# Changing a nanobody against an actinomycete cupin

How can a binder grip a surface where charged and greasy side chains lie close together, many of them on loops? It must cover the nonpolar groups without stranding the charges. That is the problem posed by this site on a cupin domain-containing protein from Actinomycetes.

Target sequence: MNSPALVRVPLAVEIFSANLLPDPDFPGAVVAGNPEMRVKVVWESADKDQLRGIWEVAPGKFTWRFDVDEFFVVVSGRATVKGPDGQVFDMVPGSFVIFKPGDHTIWTVHETLRKGFHMAGLNQMPTTDESGPS

Starting nanobody: EVQLVESGGGVVQPGGSLRLSCVASRIGYRLILMAWYRQTPGNQRDWLATIFLDGTTNYADSVKGRFTVSRDNAKNTVYLQMNSLRPEDTALYYCRDIYRGYWGQGTLVTVSS

Predicted complex (target, then binder):
Amino acid sequence: MNSPALVRVPLAVEIFSANLLPDPDFPGAVVAGNPEMRVKVVWESADKDQLRGIWEVAPGKFTWRFDVDEFFVVVSGRATVKGPDGQVFDMVPGSFVIFKPGDHTIWTVHETLRKGFHMAGLNQMPTTDESGPS
Amino acid sequence: EVQLVESGGGVVQPGGSLRLSCVASRIGYRLILMAWYRQTPGNQRDWLATIFLDGTTNYADSVKGRFTVSRDNAKNTVYLQMNSLRPEDTALYYCRDIYRGYWGQGTLVTVSS
């Protein structure tokens, strides 16, 4: 008797040719140039706590605040990123990068950069925020 | 499916005030990085203000000093306080979840004498 093998067919998207949509909103501010951003959310968890996707940015300079846990892998392009302690990282194809909530960064994108990313903890409750609205 | 709900729109005289609210439709859906936009017919949505989880805010020049974005994290709610309203503030007002990319349905604000 042949038992069927349990094969998980993964969701697969071709990262280099994926059709991304413009998304001008991001957790930061433009500093210089016109770093146009594009995104494709490939997967969202059922509870909407996690996102996996592909993101792209044109050359320019901007700030980025990481409010949730994120890792990404750079697949094309080049950038220089100033991290939360002033440490400078080069982002090149093959860079595997991890940022945590509270990391404030400054990006200088030299060549249009594309990354595959995972964000998690979007629903995580912070400790009490005592500067709430009136 | 609707993920975000705006409320508090209405008709107000010039110089008046309104407070808009934005909430998630789902239990457990945390508002993190949120923005307010407005739209008039035939135009793109205009960014007005952004609020971070920690309460840090940014504003478009057109609304600085008149509009205040705020949040109550215990109630999982984001607000837009609009003061000194003018006829040109008449629009459909949206909140947006910046990370997830969702938009609310919008709440209409009409400023007329």

All structures and binding changes here are computed, with nothing measured at the bench. Numbering runs sequentially along each chain, not by an antibody scheme. Each variant is built on and compared with the baseline, the best design so far, and its changes are dropped unless stated otherwise.

## p.Tyr99Met

With p.Tyr99Met, predicted affinity falls sharply. In CDR3, Tyr99 lies against target Pro27, Asp67, Met119 and Leu122 and hydrogen-bonds to Asp67. Methionine is nonpolar but offers neither ring nor hydroxyl, which may be why no reliable complex emerges.

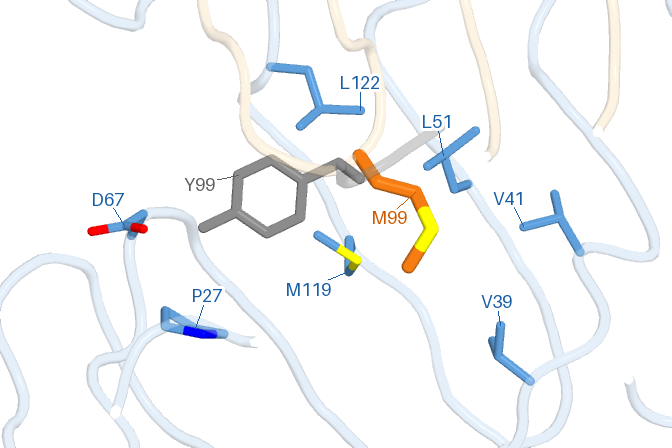
p.Tyr99Met near target Pro27, Asp67 and Met119, with the old side chain gray, the new one orange and target residues blue. Here and below, any dashes link polar atoms that lie close in one sampled model; only those that persist from model to model count as bonds in the text.

## p.Ile32Val

The p.Ile32Val variant is predicted to bind better and becomes the baseline. This CDR1 position touches target Asp67 and Leu122 both before and after. The shorter side chain may fit more comfortably, but the contacts do not explain the gain.

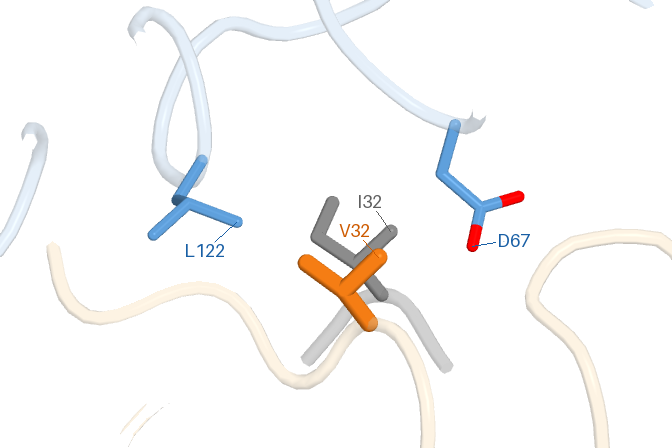
p.Ile32Val beside target Asp67 and Leu122.

## p.Tyr29Arg

The predicted effect of p.Tyr29Arg is strongly negative. The CDR1 tyrosine rests against target Lys48, whereas the variant has no dependable binding pose. Trading a neutral ring for a positive charge beside lysine is plausibly unfavorable.

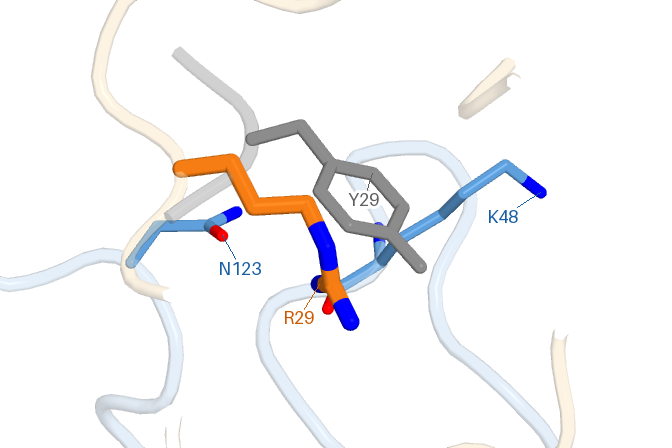
p.Tyr29Arg overlaid on the baseline pose, near target Lys48 and Asn123.

## p.Asp54Leu and p.Arg100Tyr

Together, p.Asp54Leu and p.Arg100Tyr are expected to hurt badly. In the baseline, CDR2 Asp54 forms a salt bridge with target Arg65, while CDR3 Arg100 hydrogen-bonds to target Asn123 and the Lys48 backbone. Both charges disappear and the pose becomes uncertain; either change could be responsible.

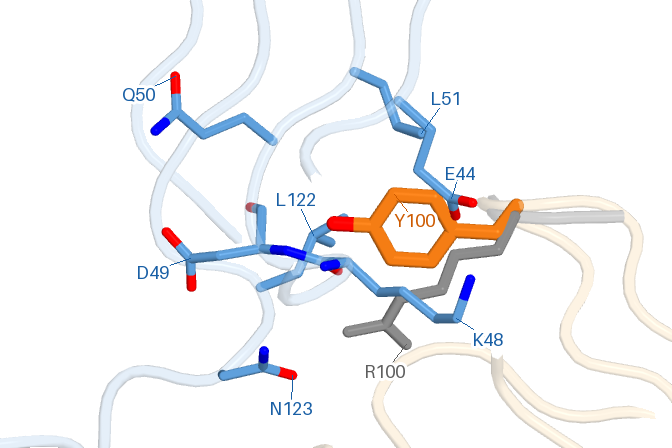
p.Arg100Tyr overlaid on the baseline pose, near target Lys48, Leu122 and Asn123.

## p.Arg30Ile and p.Tyr102Trp

Predicted affinity decreases greatly with p.Arg30Ile and p.Tyr102Trp. In CDR1, Ile30 still touches the target's Asn123–Met125 stretch but loses Arg30's hydrogen bonds to that loop. In CDR3, Trp102 stays against target Lys48 without tyrosine's hydrogen bonds to Glu44 and Lys48. Binder Arg26 also loses its bond to the target Ala46 backbone. Nonpolar contact seems a poor replacement for these polar links, though the changes cannot be judged separately.

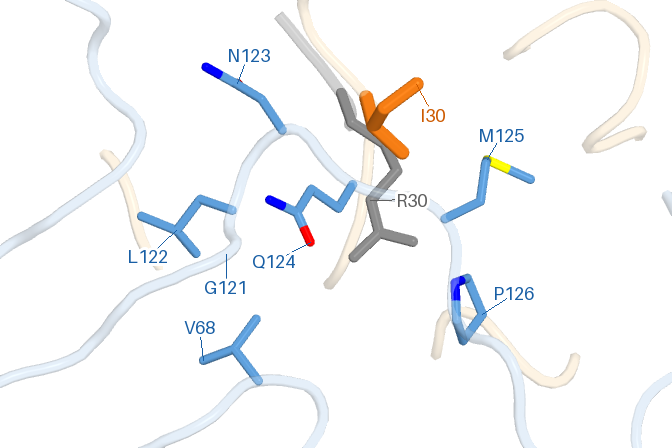
p.Arg30Ile along the target loop from Gly121 to Pro126.

## p.Leu33Val and p.Tyr99Glu

A variant carrying p.Leu33Val and p.Tyr99Glu is predicted to bind far worse, with no trustworthy pose. CDR1 Leu33 and Tyr99 both touch target Pro27 in the baseline. Valine shortens one side chain, and glutamate replaces the other with an acid that could repel target Asp67.

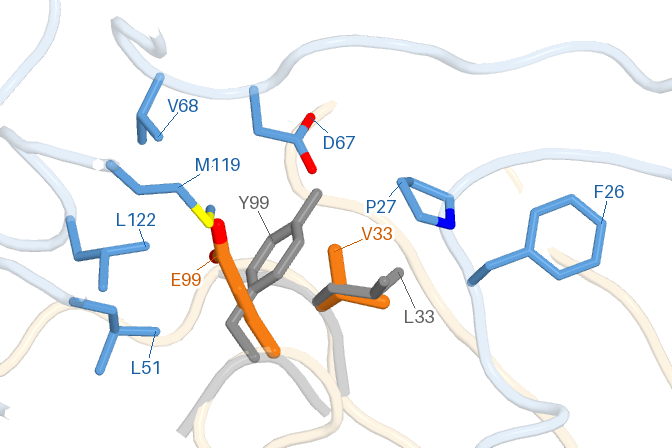
p.Leu33Val and p.Tyr99Glu overlaid on the baseline pose, near target Pro27 and Asp67.

## p.Ile98Val and p.Tyr99Phe

Predicted affinity falls with p.Ile98Val and p.Tyr99Phe. Val98 in CDR3 preserves the contact with target Asp25. Phe99 keeps target Pro27 and Met119 but loses Leu122 and Asp67, hydrogen bond included, and binder Val32 also leaves Asp67. This points toward the missing hydroxyl, without excluding a cost from Val98.

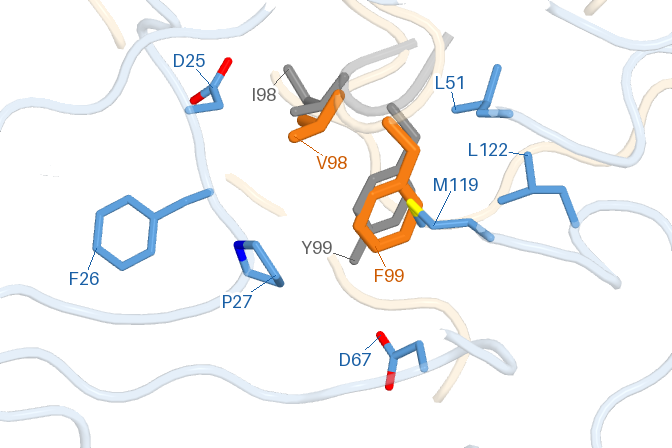
p.Ile98Val and p.Tyr99Phe near target Asp25, Pro27 and Asp67.

## p.Phe52Tyr and p.Gly101Gln

Predicted affinity rises with p.Phe52Tyr and p.Gly101Gln, and both join Val32 in the baseline. Tyr52 in CDR2 retains the ring's contacts with target Pro27 and Arg65 and adds a hydrogen bond to the target Gly28 backbone. In CDR3, where glycine made no steady contact, Gln101 hydrogen-bonds to target Asp23 and touches Val41. Either addition, or both, could supply the gain.

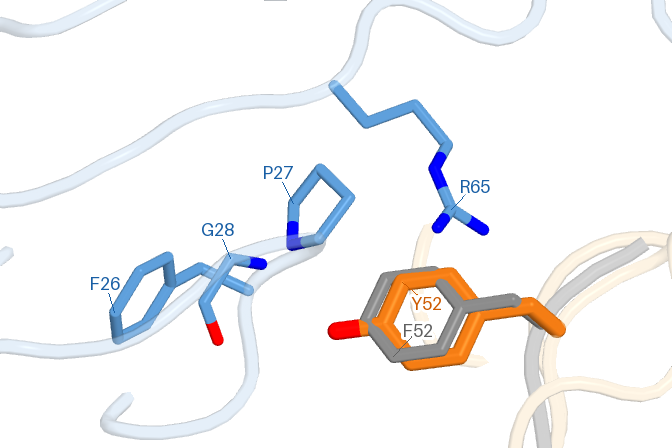
p.Phe52Tyr near target Pro27, Gly28 and Arg65.

## p.Gly28Tyr

The change p.Gly28Tyr is expected to hurt. This CDR1 position keeps its backbone hydrogen bond to target Asn123, and the new ring reaches target Asp47. However, binder Arg26 loses contact with target Ala46 and Lys48, suggesting that the added bulk displaces a useful neighbor.

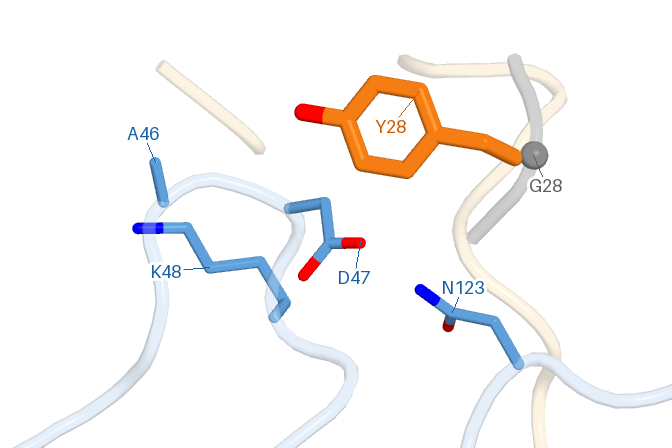
p.Gly28Tyr near target Ala46, Asp47, Lys48 and Asn123.

## p.Tyr99Arg and p.Arg100Ser

For p.Tyr99Arg with p.Arg100Ser, the predicted effect is large and negative, and no convincing complex forms. Arg99 could in principle pair with target Asp67, but it gives up the ring. Serine is probably too short to span target Lys48, Leu51, Leu122 and Asn123 as Arg100 does.

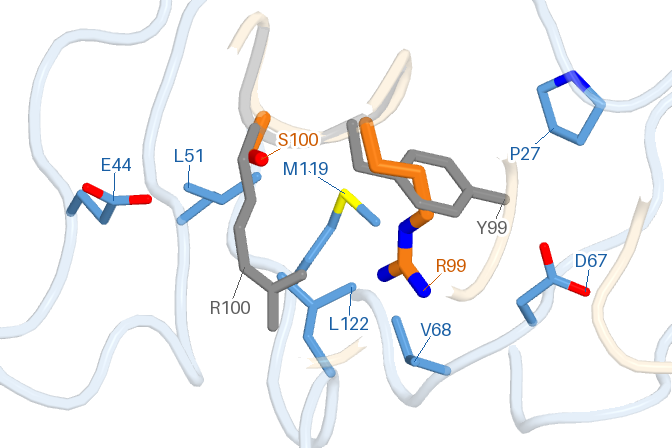
p.Tyr99Arg and p.Arg100Ser overlaid on the baseline pose, near target Leu51, Asp67 and Leu122.

## p.Tyr29Asn and p.Leu33Met

Combining p.Tyr29Asn and p.Leu33Met makes predicted affinity fall steeply. Asparagine removes the ring beside target Lys48, and methionine puts a more flexible chain where leucine meets target Pro27. With the resulting pose uncertain, their separate effects are unknown.

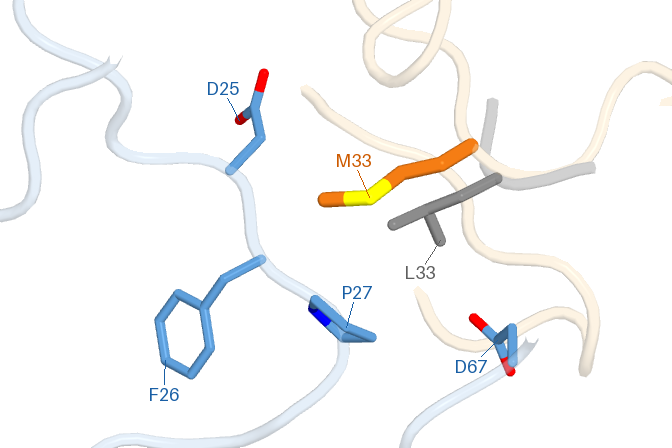
p.Leu33Met near target Asp25, Phe26 and Pro27.

## p.Val32Arg

Predicted affinity is about unchanged by p.Val32Arg, so Val32 stays. Arginine adds a salt bridge with target Asp67 and hydrogen bonds to the backbones of Asp67, Leu122 and Gln124. Meanwhile, binder Arg30 loses its bonds to the Leu122 and Gln124 backbones. The arginines appear to compete for the same partners, offsetting any gain.

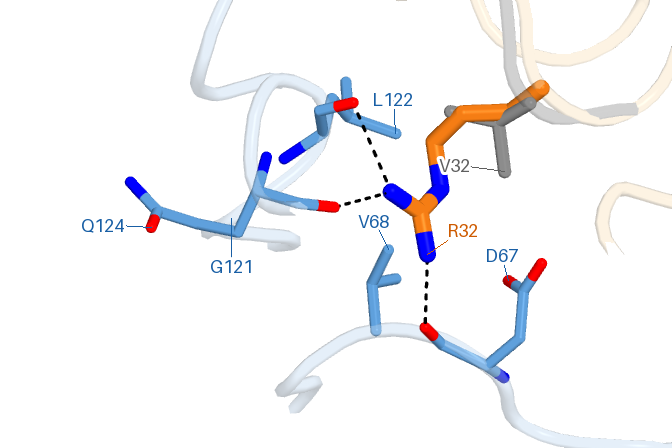
p.Val32Arg among target Asp67, Val68, Leu122 and Gln124.

## p.Val32Lys

With p.Val32Lys, the nanobody is predicted to bind much worse. Valine's contacts with target Asp67 and Leu122 give way to an unreliable pose. Lysine shares arginine's charge but lacks its broad hydrogen-bonding group, so it may be unable to compensate for being enclosed here.

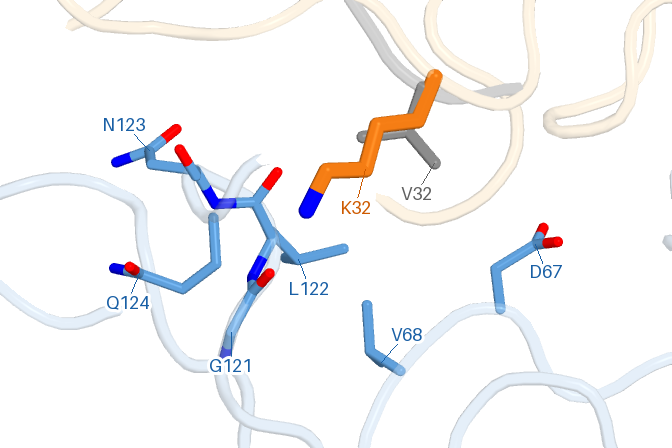
p.Val32Lys overlaid on the baseline pose, near target Asp67 and Leu122.

## p.Tyr52Phe and p.Tyr99Pro

The pair p.Tyr52Phe and p.Tyr99Pro decreases predicted affinity. Phe52 gives up the hydrogen bond to the target Gly28 backbone, and Pro99 retains only target Leu122 from tyrosine's partners. Both losses may matter. The contacts do not explain why this variant keeps a defined pose when the Met99 variant does not.

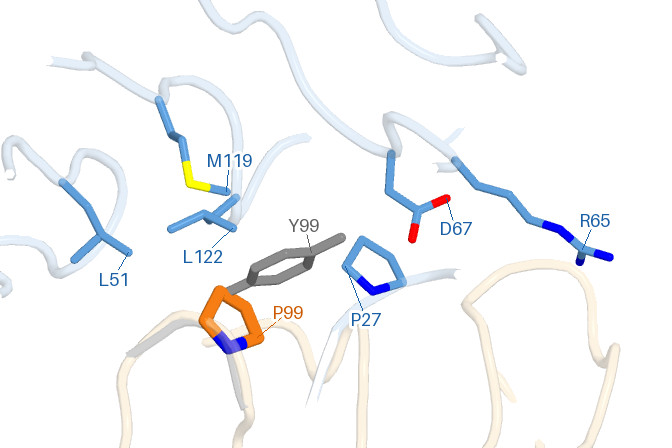
p.Tyr99Pro near target Pro27, Asp67, Met119 and Leu122.

## p.Tyr29Asp

Predicted affinity drops far below the baseline with p.Tyr29Asp. Aspartate still touches target Lys48 but forms no salt bridge, while binder Arg100 stops packing against Lys48 and binder Arg30 leaves target Met125. Since either charge fares poorly here, tyrosine's broad neutral ring probably matters, perhaps by supporting nearby contacts.

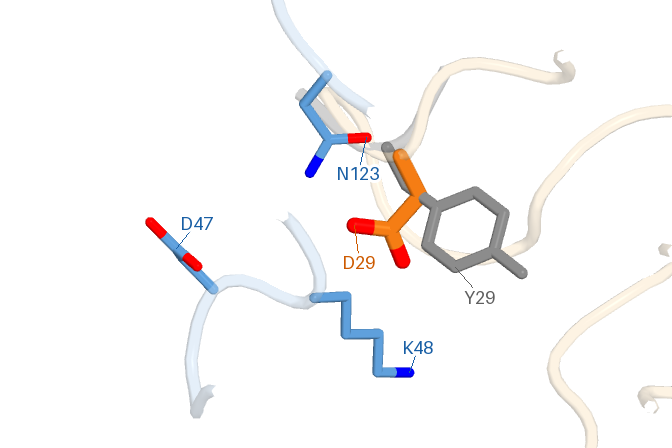
p.Tyr29Asp near target Asp47, Lys48 and Asn123.

## p.Tyr99Glu

On its own, p.Tyr99Glu has a strongly negative predicted effect, and no reliable pose remains. Glutamate presumably cannot replace the ring against target Pro27, Met119 and Leu122, and it would bring a like charge toward Asp67. This change is damaging even without p.Leu33Val, whose own effect remains unknown.

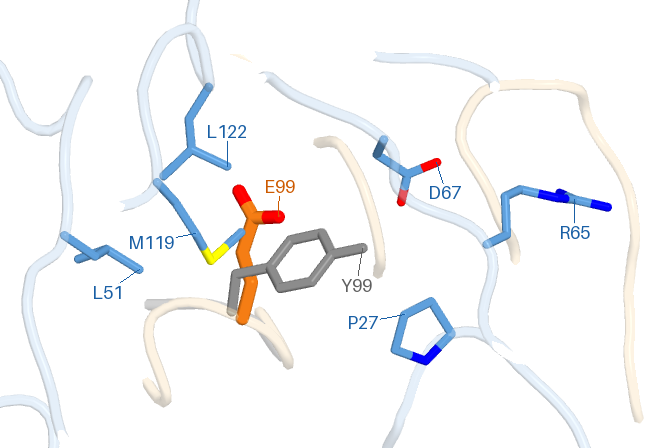
p.Tyr99Glu overlaid on the baseline pose, near target Pro27, Asp67, Met119 and Leu122.

## The resulting design

The best design carries p.Ile32Val, p.Phe52Tyr and p.Gly101Gln. It is predicted to bind far better than the starting nanobody, and its interface is modelled with confidence.

Final nanobody: EVQLVESGGGVVQPGGSLRLSCVASRIGYRLVLMAWYRQTPGNQRDWLATIYLDGTTNYADSVKGRFTVSRDNAKNTVYLQMNSLRPEDTALYYCRDIYRQYWGQGTLVTVSS

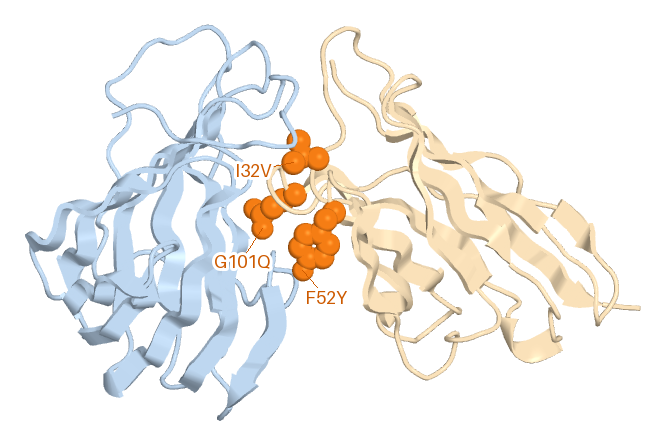
The whole final complex, with the target pale blue, the binder pale orange and side chains that differ from the start as orange spheres.

## What this target wants

The predictions favor tyrosine at binder position 99, covering nonpolar target residues while hydrogen-bonding to Asp67, and at 29, against target Lys48. They favor compact valine at 32, with arginine tolerated, and glycine over tyrosine at 28. Tyr52 and Gln101 are favored as a pair, each adding a hydrogen bond.

Around these, the modelled interface uses binder Arg30 and Arg100 to hold the target loop around Asn123, Tyr102 to bond with target Glu44 and Lys48, Asp54 to pair with target Arg65, and Leu33 to cover target Pro27. These were changed only in combinations, so their individual importance is uncertain. Binder Arg96 and Tyr37, never varied, engage target Asp25, and Arg96 also pairs with Asp23.

The predictions argue against replacing Tyr29 or Tyr99, placing lysine at 32, or adding a charge merely because its opposite lies nearby. A new contact seems most useful when it leaves the neighboring ones intact.